Redesigning a minibinder against a Limnohabitans DUF3297 protein

The surface covered by the binder was a patch of greasy side chains, bordered by charged ones and assembled from loops, strands and a short helix. It belonged to a DUF3297 family protein from Limnohabitans, and a 65-residue minibinder lay across it with two helices. Every structure and outcome here came from computer prediction, with no binding measured at the bench.

Target sequence: MTDTTRPELPDHLSIDPRSPHFVAAIFEHDIGIRFNGKERADVEEYCISEGWIKVPAGKTVDRKGNPLMLKLKGKVEAFYK

Starting binder: GEESESDVEVEELKRYYRLYRIIKERAKNGSPILARIIRRIYRLIVEMIKRNPELLKDLIKMMKQ

The predicted pose of the binder on its target:
């Protein structure tokens, strides 16, 4: 029962399990991210206090084929669905 | 040695596999964010096995549960 408690959504969160900002308990639930009032499905990392999200530049890769990330500045909201 | 490093990798694999199972169950109703996490975890597991193929035996054991 206690293991199913939803933690408060943090100021800074990443979907990368290697990141220090990854919180496994959060991803046992579905979440949504709004950026400038619009929900986005491609958010890989956010920070509310600093006001940014990171999203993949899906068509843009470096010479080794690694996807580039875009850092977009704006108003960020996170919520459980 | 090898056993010390192997034990650490086995525990890491266990954590990723358990997380994968939990998130996949939650993502059944269609969640783009959870689907991205599932893909990342899958790639991490594949990467681990490529680096240390002996981990495949441990993964198979977990899948048999």
């Amino acid at each position: 029962m206690t293991d199913t408690t939803r933690p408060e959504l943090p100021d800074h969160l990443s979907i990368d399990p290697r990141s220090p900002h990854f919180v496994a308990a959060i991803f046992e639930h579905d979440i949504g991210i709004r950026f400038n009032g619009k929900e986005r499905a491609d958010v890989e990392e956010y920070c509310i206090s600093e006001g940014w999200i990171k999203v993949p530049a899906g068509k843009t890769v470096d010479r080794k084929g690694n996807p580039l990330m875009l850092k977009l500045k704006g108003k960020v909201e996170a919520f459980y669905k | 040695g090898e056993e010390s490093e192997s034990d650490v990798e086995v525990e890491e694999l266990k954590r990723y596999y358990r997380l994968y199972r939990i998130i996949k169950e939650r993502a059944k109703n269609g969640s783009p964010i959870l689907a991205r996490i599932i893909r990342r975890i899958y790639r991490l597991i594949v990467e681990m096995i490529k680096r240390n193929p002996e981990l495949l035996k441990d993964l198979i054991k977990m899948m048999k549960q």

The target's Ile15, Pro17, Phe22, Phe27 and Ile31 formed the nonpolar patch, with Asp16, Glu28, Asp30 and Glu44 around it. Each mutant was compared with the parent sequence, meaning the best design up to that point. All changes were made in the binder.

The first mutant was L34Q/R36W/R51A. In the binder's second helix, Leu34 had rested on the target's Phe27 and Asp30, Arg36 had touched Ile15 and Asp42 and paired with Glu44, and Arg51 had sat near the like-charged Arg18. The mutant came out far behind in the prediction, with no reliable binding arrangement. A polar group beside Phe27 or a bulky indole in place of a salt bridge might have been responsible, but the changes could not be separated.

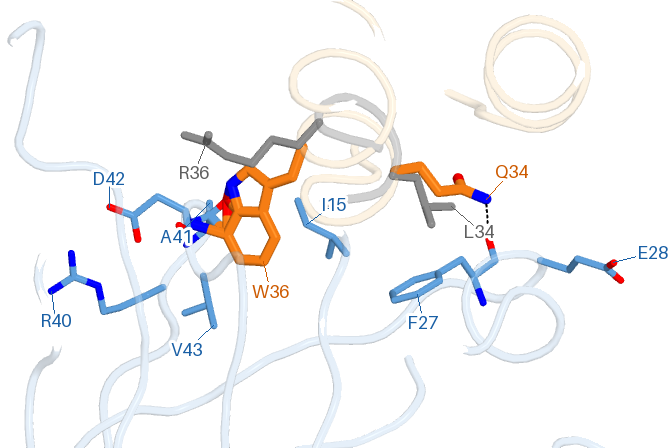
R36W and L34Q near the target's Ile15, Phe27 and Asp42, with old side chains in gray, new ones in orange and target residues in blue. Each close-up shows one of several predicted models, with close polar atoms joined by dashes; only those that persist from model to model count as bonds in the text.

In I23W/I37Y/E47Q, the binder's Ile23 and Ile37 had met the target's Phe27 from different helices, Ile37 also touching Ile15, while Glu47 had only grazed Arg18. This was predicted to be severely damaging. The binder could not be placed with confidence, perhaps because two large rings overcrowded the space around Phe27.

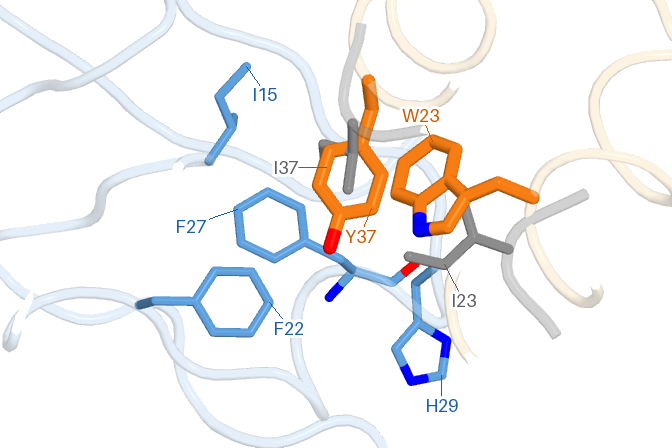
I37Y and I23W beside the target's Ile15, Phe22 and Phe27.

I37V acted alone on the isoleucine lying against the target's Ile15 and Phe27. It was computed to be favorable. Valine kept both partners and also reached Phe22, although the binder's Arg40 stopped packing on Asp16. Removing one carbon while keeping the branched shape probably let the helix sit more snugly. This mutant became the parent sequence.

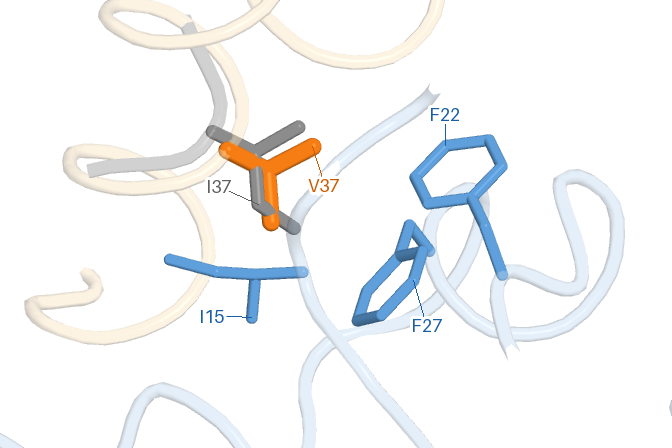
I37V among the target's Ile15, Phe22 and Phe27.

R36N replaced an arginine that, in this parent, touched the target's Ile15 and Asp42, hydrogen-bonded to the Ala41 backbone and formed a salt bridge with Glu44. The change was predicted to be tolerated, with essentially no gain or loss, and was not kept. Asparagine retained only the backbone bond, suggesting that this salt bridge was dispensable.

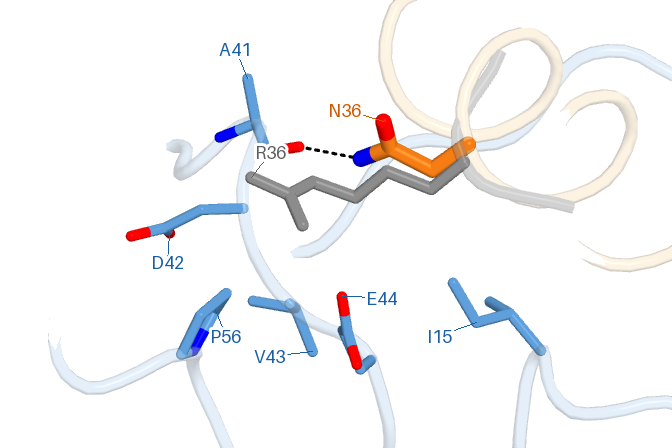
R36N near the target's Ala41, Asp42 and Glu44.

Next came R26Y/P32E/L44Y. The binder's Arg26 had lain against the target's Glu28 and bonded to its backbone, Pro32 had touched Ala41, and Leu44 had covered Pro17 and Arg18. The mutant underperformed badly in silico. All the replacements kept those partners, while the binder's Ile33 gained Ala41 and its Arg36 lost Ile15. The contacts did little to explain so large a drop.

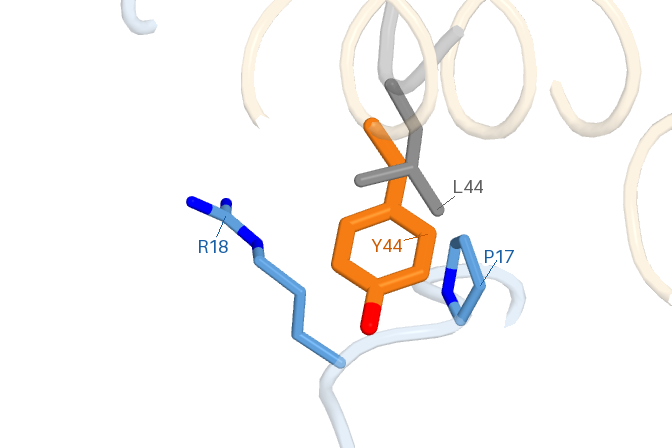
L44Y against the target's Pro17 and Arg18.

R36Y returned to the arginine spanning the target's Ile15, Ala41, Asp42 and Glu44. It was computed to be unfavorable. Tyrosine packed against Ile15, Ala41 and Asp42, but made neither the backbone bond nor the salt bridge. Since asparagine had managed without the bridge, the likelier problem was a rigid ring at this polar edge, or the missing backbone bond.

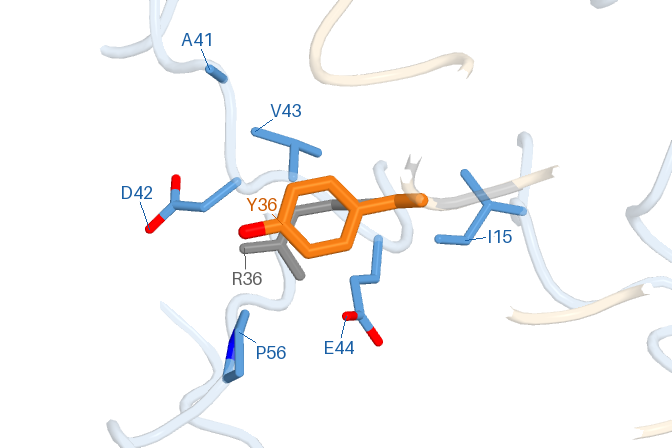
R36Y beside the target's Ile15, Ala41 and Asp42.

Y16I/R40N/R43P involved both helices. The binder's Tyr16 had leaned on the target's Pro17, Arg40 had covered Ile15 and Pro17 while pairing with Asp16 and Glu44, and Arg43 had bonded to the Gly65 backbone. The combination was predicted to destabilize the complex greatly. Ile16 made no lasting contact, Asn40 touched only Asp16, and Pro43 merely brushed Arg18. Lost charge pairing could have contributed, as could proline, which breaks a helix's hydrogen-bonding pattern.

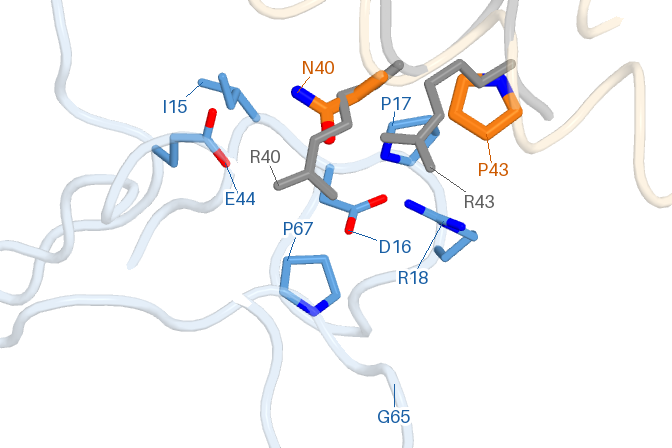
R40N and R43P near the target's Asp16, Arg18, Glu44 and Gly65.

In E12D/P32N/I33V, the binder's Glu12 had had no steady partner, Pro32 had touched the target's Ala41, and Ile33 had sat on Ile31. The mutant came out behind in the prediction. The new residues repeated that pattern, though the binder's Arg36 slipped off Ile15. Valine may have filled its space less well, or proline may have been missed at the start of the helix.

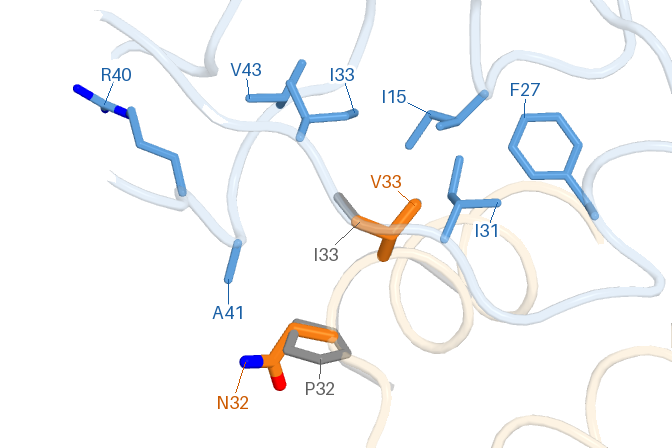
I33V and P32N by the target's Ile31 and Ala41.

R36K/I41F/R43Q altered the binder's Arg36, with its links to the target's Ala41 and Glu44, along with Ile41, which skimmed Pro17, and Arg43, which bonded to Gly65. It underperformed in silico. Lys36 kept the salt bridge but not the backbone bond, Gln43 lost touch with the target, and Phe41 settled on Pro17 and Phe22. The binder's Leu19 meanwhile lost Phe22, so the added ring may simply have displaced an existing contact.

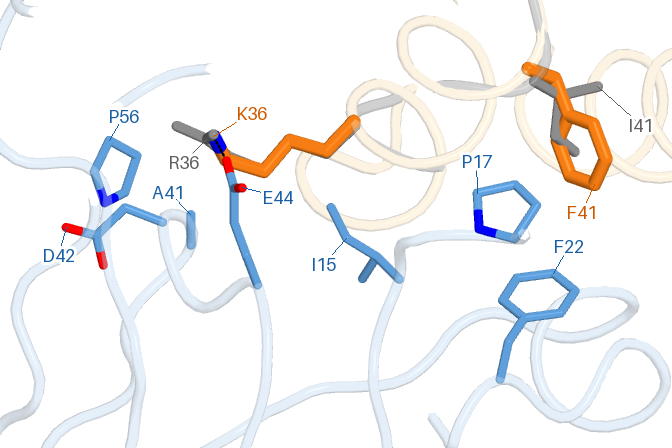
R36K and I41F with the target's Pro17, Phe22, Asp42 and Glu44.

P32V/L34Y/R40M changed the proline on the target's Ala41, the leucine on Phe27 and Asp30, and the arginine paired with Asp16 and Glu44. The result was computed to be strongly unfavorable, and no dependable pose emerged. Methionine could not form salt bridges and tyrosine may have been too large, but no single change could be blamed.

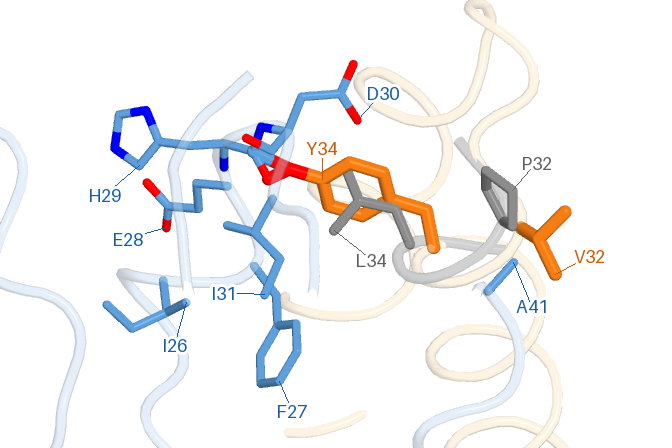
L34Y and P32V near the target's Phe27, Asp30 and Ala41.

V37L tested the valine nestled among the target's Ile15, Phe22 and Phe27. The prediction put it behind the parent sequence. Leucine added Pro17, and the binder's Arg15 and Arg40 picked up contacts too, but its Leu19 lost Ala24 and its Leu34 lost Asp30. The longer side chain probably shifted the helices, so touching more of the target did not mean fitting it better.

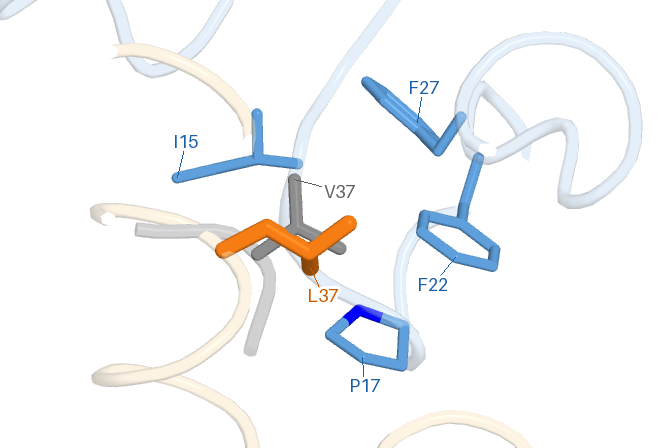
V37L among the target's Ile15, Pro17, Phe22 and Phe27.

L19F changed a leucine in the first helix that bridged the target's Phe22 and Ala24. It was predicted to be damaging. Phenylalanine held on to Ala24 but lost Phe22, while the binder's Ile33 gained Val43. The flat ring apparently could not follow the surface as leucine had.

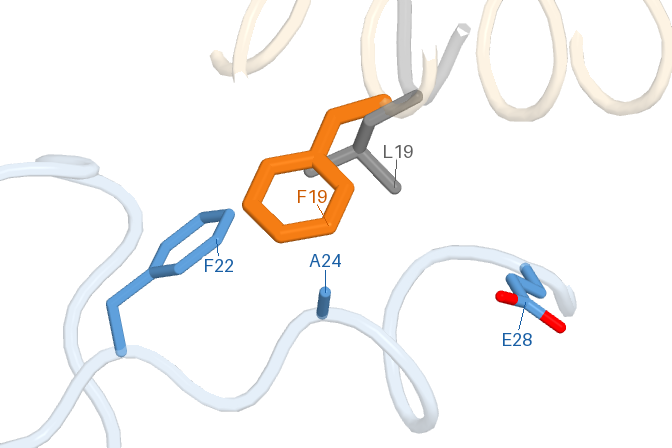
L19F near the target's Phe22 and Ala24.

S31E lay in the loop between the binder's helices, where serine hydrogen-bonded to the target's Asp30. This change was predicted to destabilize the complex. Glutamate found a salt bridge with the target's Lys81, but gave up the hydrogen bond and pressed its negative charge against Asp30. That repulsion and the lost bond likely outweighed the new pairing.

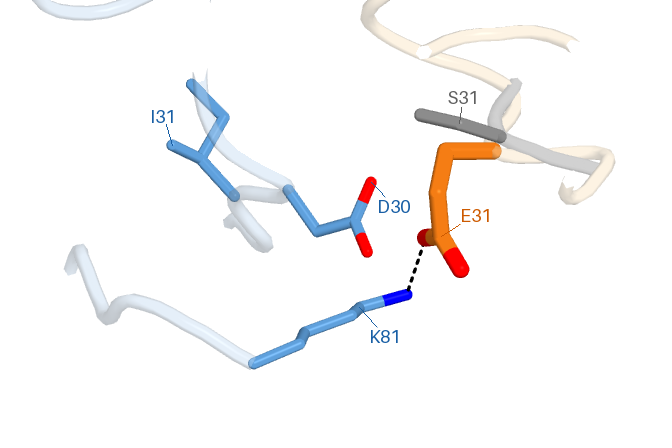
S31E with the target's Asp30 and Lys81.

P32I/I33H/L34V rewrote the start of the second helix, which had touched the target's Ala41, Ile31, Phe27 and Asp30. The mutant underperformed in silico. Ile32 stayed on Ala41, His33 spread over the target's Ile31, Ile33 and Ala41, and Val34 kept only Phe27. The binder's Arg26 traded its backbone bond to Glu28 for a salt bridge, and its Leu19 left Ala24. A polar ring among greasy residues was one possible cost.

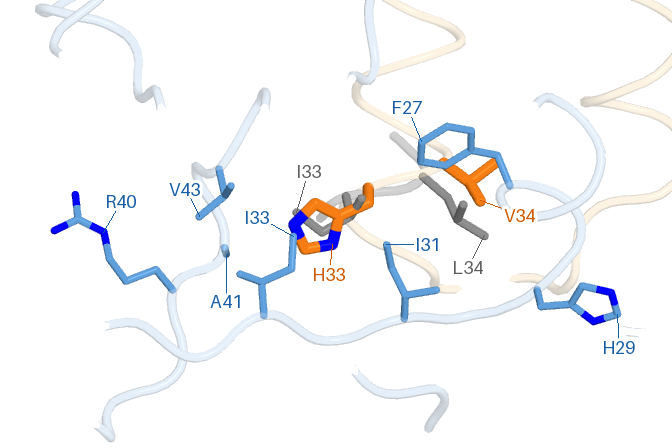
I33H and L34V near the target's Phe27, Ile31, Ile33 and Ala41.

In I22N/S31H/V37M, the binder's Ile22 had rested on the target's Glu28, Ser31 had bonded to Asp30, and Val37 had sat among Ile15, Phe22 and Phe27. The set was computed to be unfavorable. His31 and Met37 kept those partners, but Asn22 hardly reached Glu28. Despite new backbone bonds elsewhere, the binder's Leu19, Ile23 and Leu34 each lost a contact. This resembled the shift with leucine, hinting again at excess length at position 37.

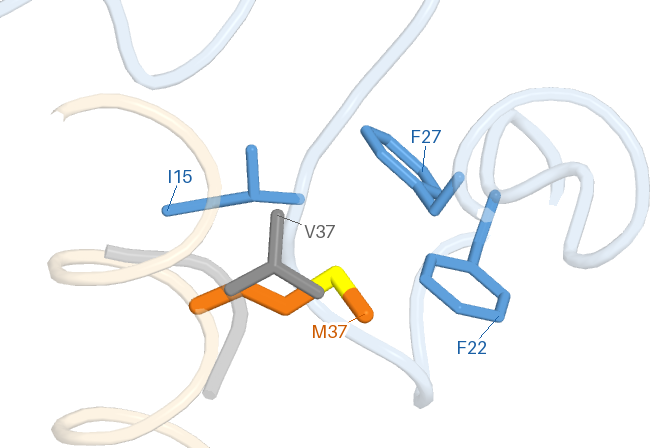
V37M among the target's Ile15, Phe22 and Phe27.

R40D reversed the charge of the arginine that lay over the target's Ile15 and Pro17 and paired with Asp16 and Glu44. It came out behind in the prediction. Aspartate touched only Pro17, and the binder's Arg39 took over the pairing with Glu44. A short acid was probably ill suited to a spot flanked by acids.

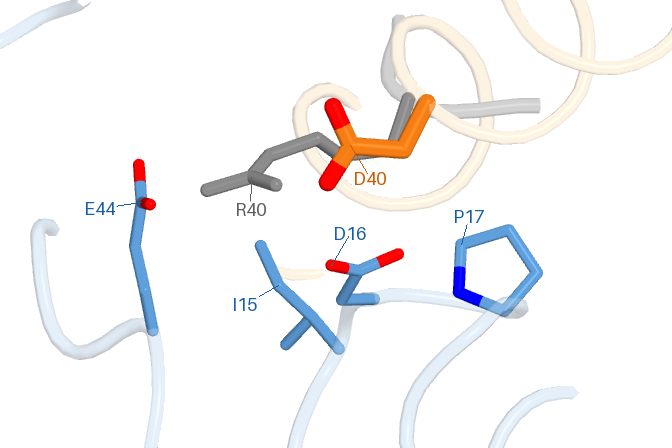
R40D near the target's Ile15, Asp16, Pro17 and Glu44.

R15F/I33F/R40K changed the binder's Arg15, which had no stable contact, its Ile33, which touched only the target's Ile31, and its Arg40, which paired with Asp16 and Glu44. The mutant outperformed the parent sequence in silico and replaced it. Phe15 rested on Ala24, Lys40 kept Ile15 and the Glu44 bridge, and Phe33 reached across the target's Ile15, Phe27, Ile31 and Ile33. The binder's Leu34 let go of Phe27, its Arg36 of Ile15 and its Val37 of Phe22. Filling a greasy hollow with Phe33 was a plausible explanation, although none of these changes was tested alone.

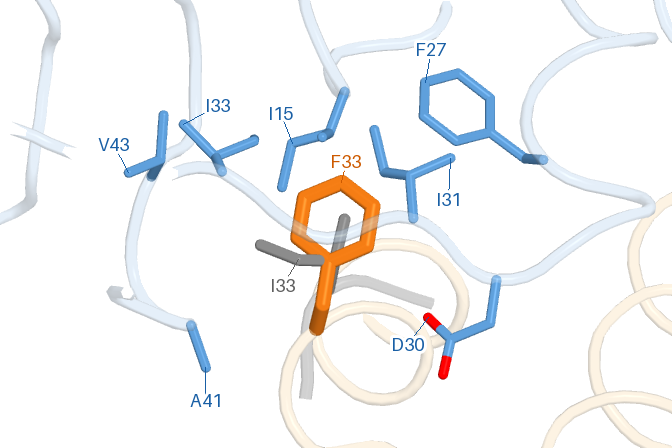
I33F among the target's Ile15, Phe27, Ile31 and Ile33.

The best design overall therefore carried R15F/I33F/I37V/R40K. It came out far ahead of the starting binder in the prediction, with a confidently modelled interface.

Final binder: GEESESDVEVEELKFYYRLYRIIKERAKNGSPFLARVIRKIYRLIVEMIKRNPELLKDLIKMMKQ

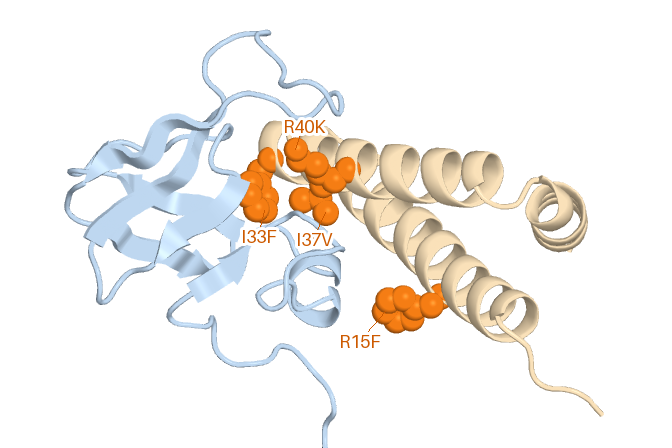
The final complex, with the target in pale blue, the binder in pale orange and the side chains that differ from the start as orange spheres.

Taken together, the predictions favored closely fitted nonpolar side chains over the target's Ile15, Phe22, Phe27 and Ile31. On the binder, that meant a small branched valine at 37, leucine at 19 and the retained isoleucine at 23. Phenylalanine at 33 and 15 belonged to the best combination, though their separate contributions remained unknown.

Around the rim, the predictions favored a long, positive side chain at binder position 40 facing the target's Glu44, and serine at 31 bonding to Asp30. Position 36 accepted either arginine or a small polar asparagine. The changes to avoid were acids at 31 or 40, aromatic rings at 19 or 36, and side chains larger than valine at 37. Proline within the second helix and replacements for Pro32 or Leu34 also warranted caution, though they appeared only alongside other changes.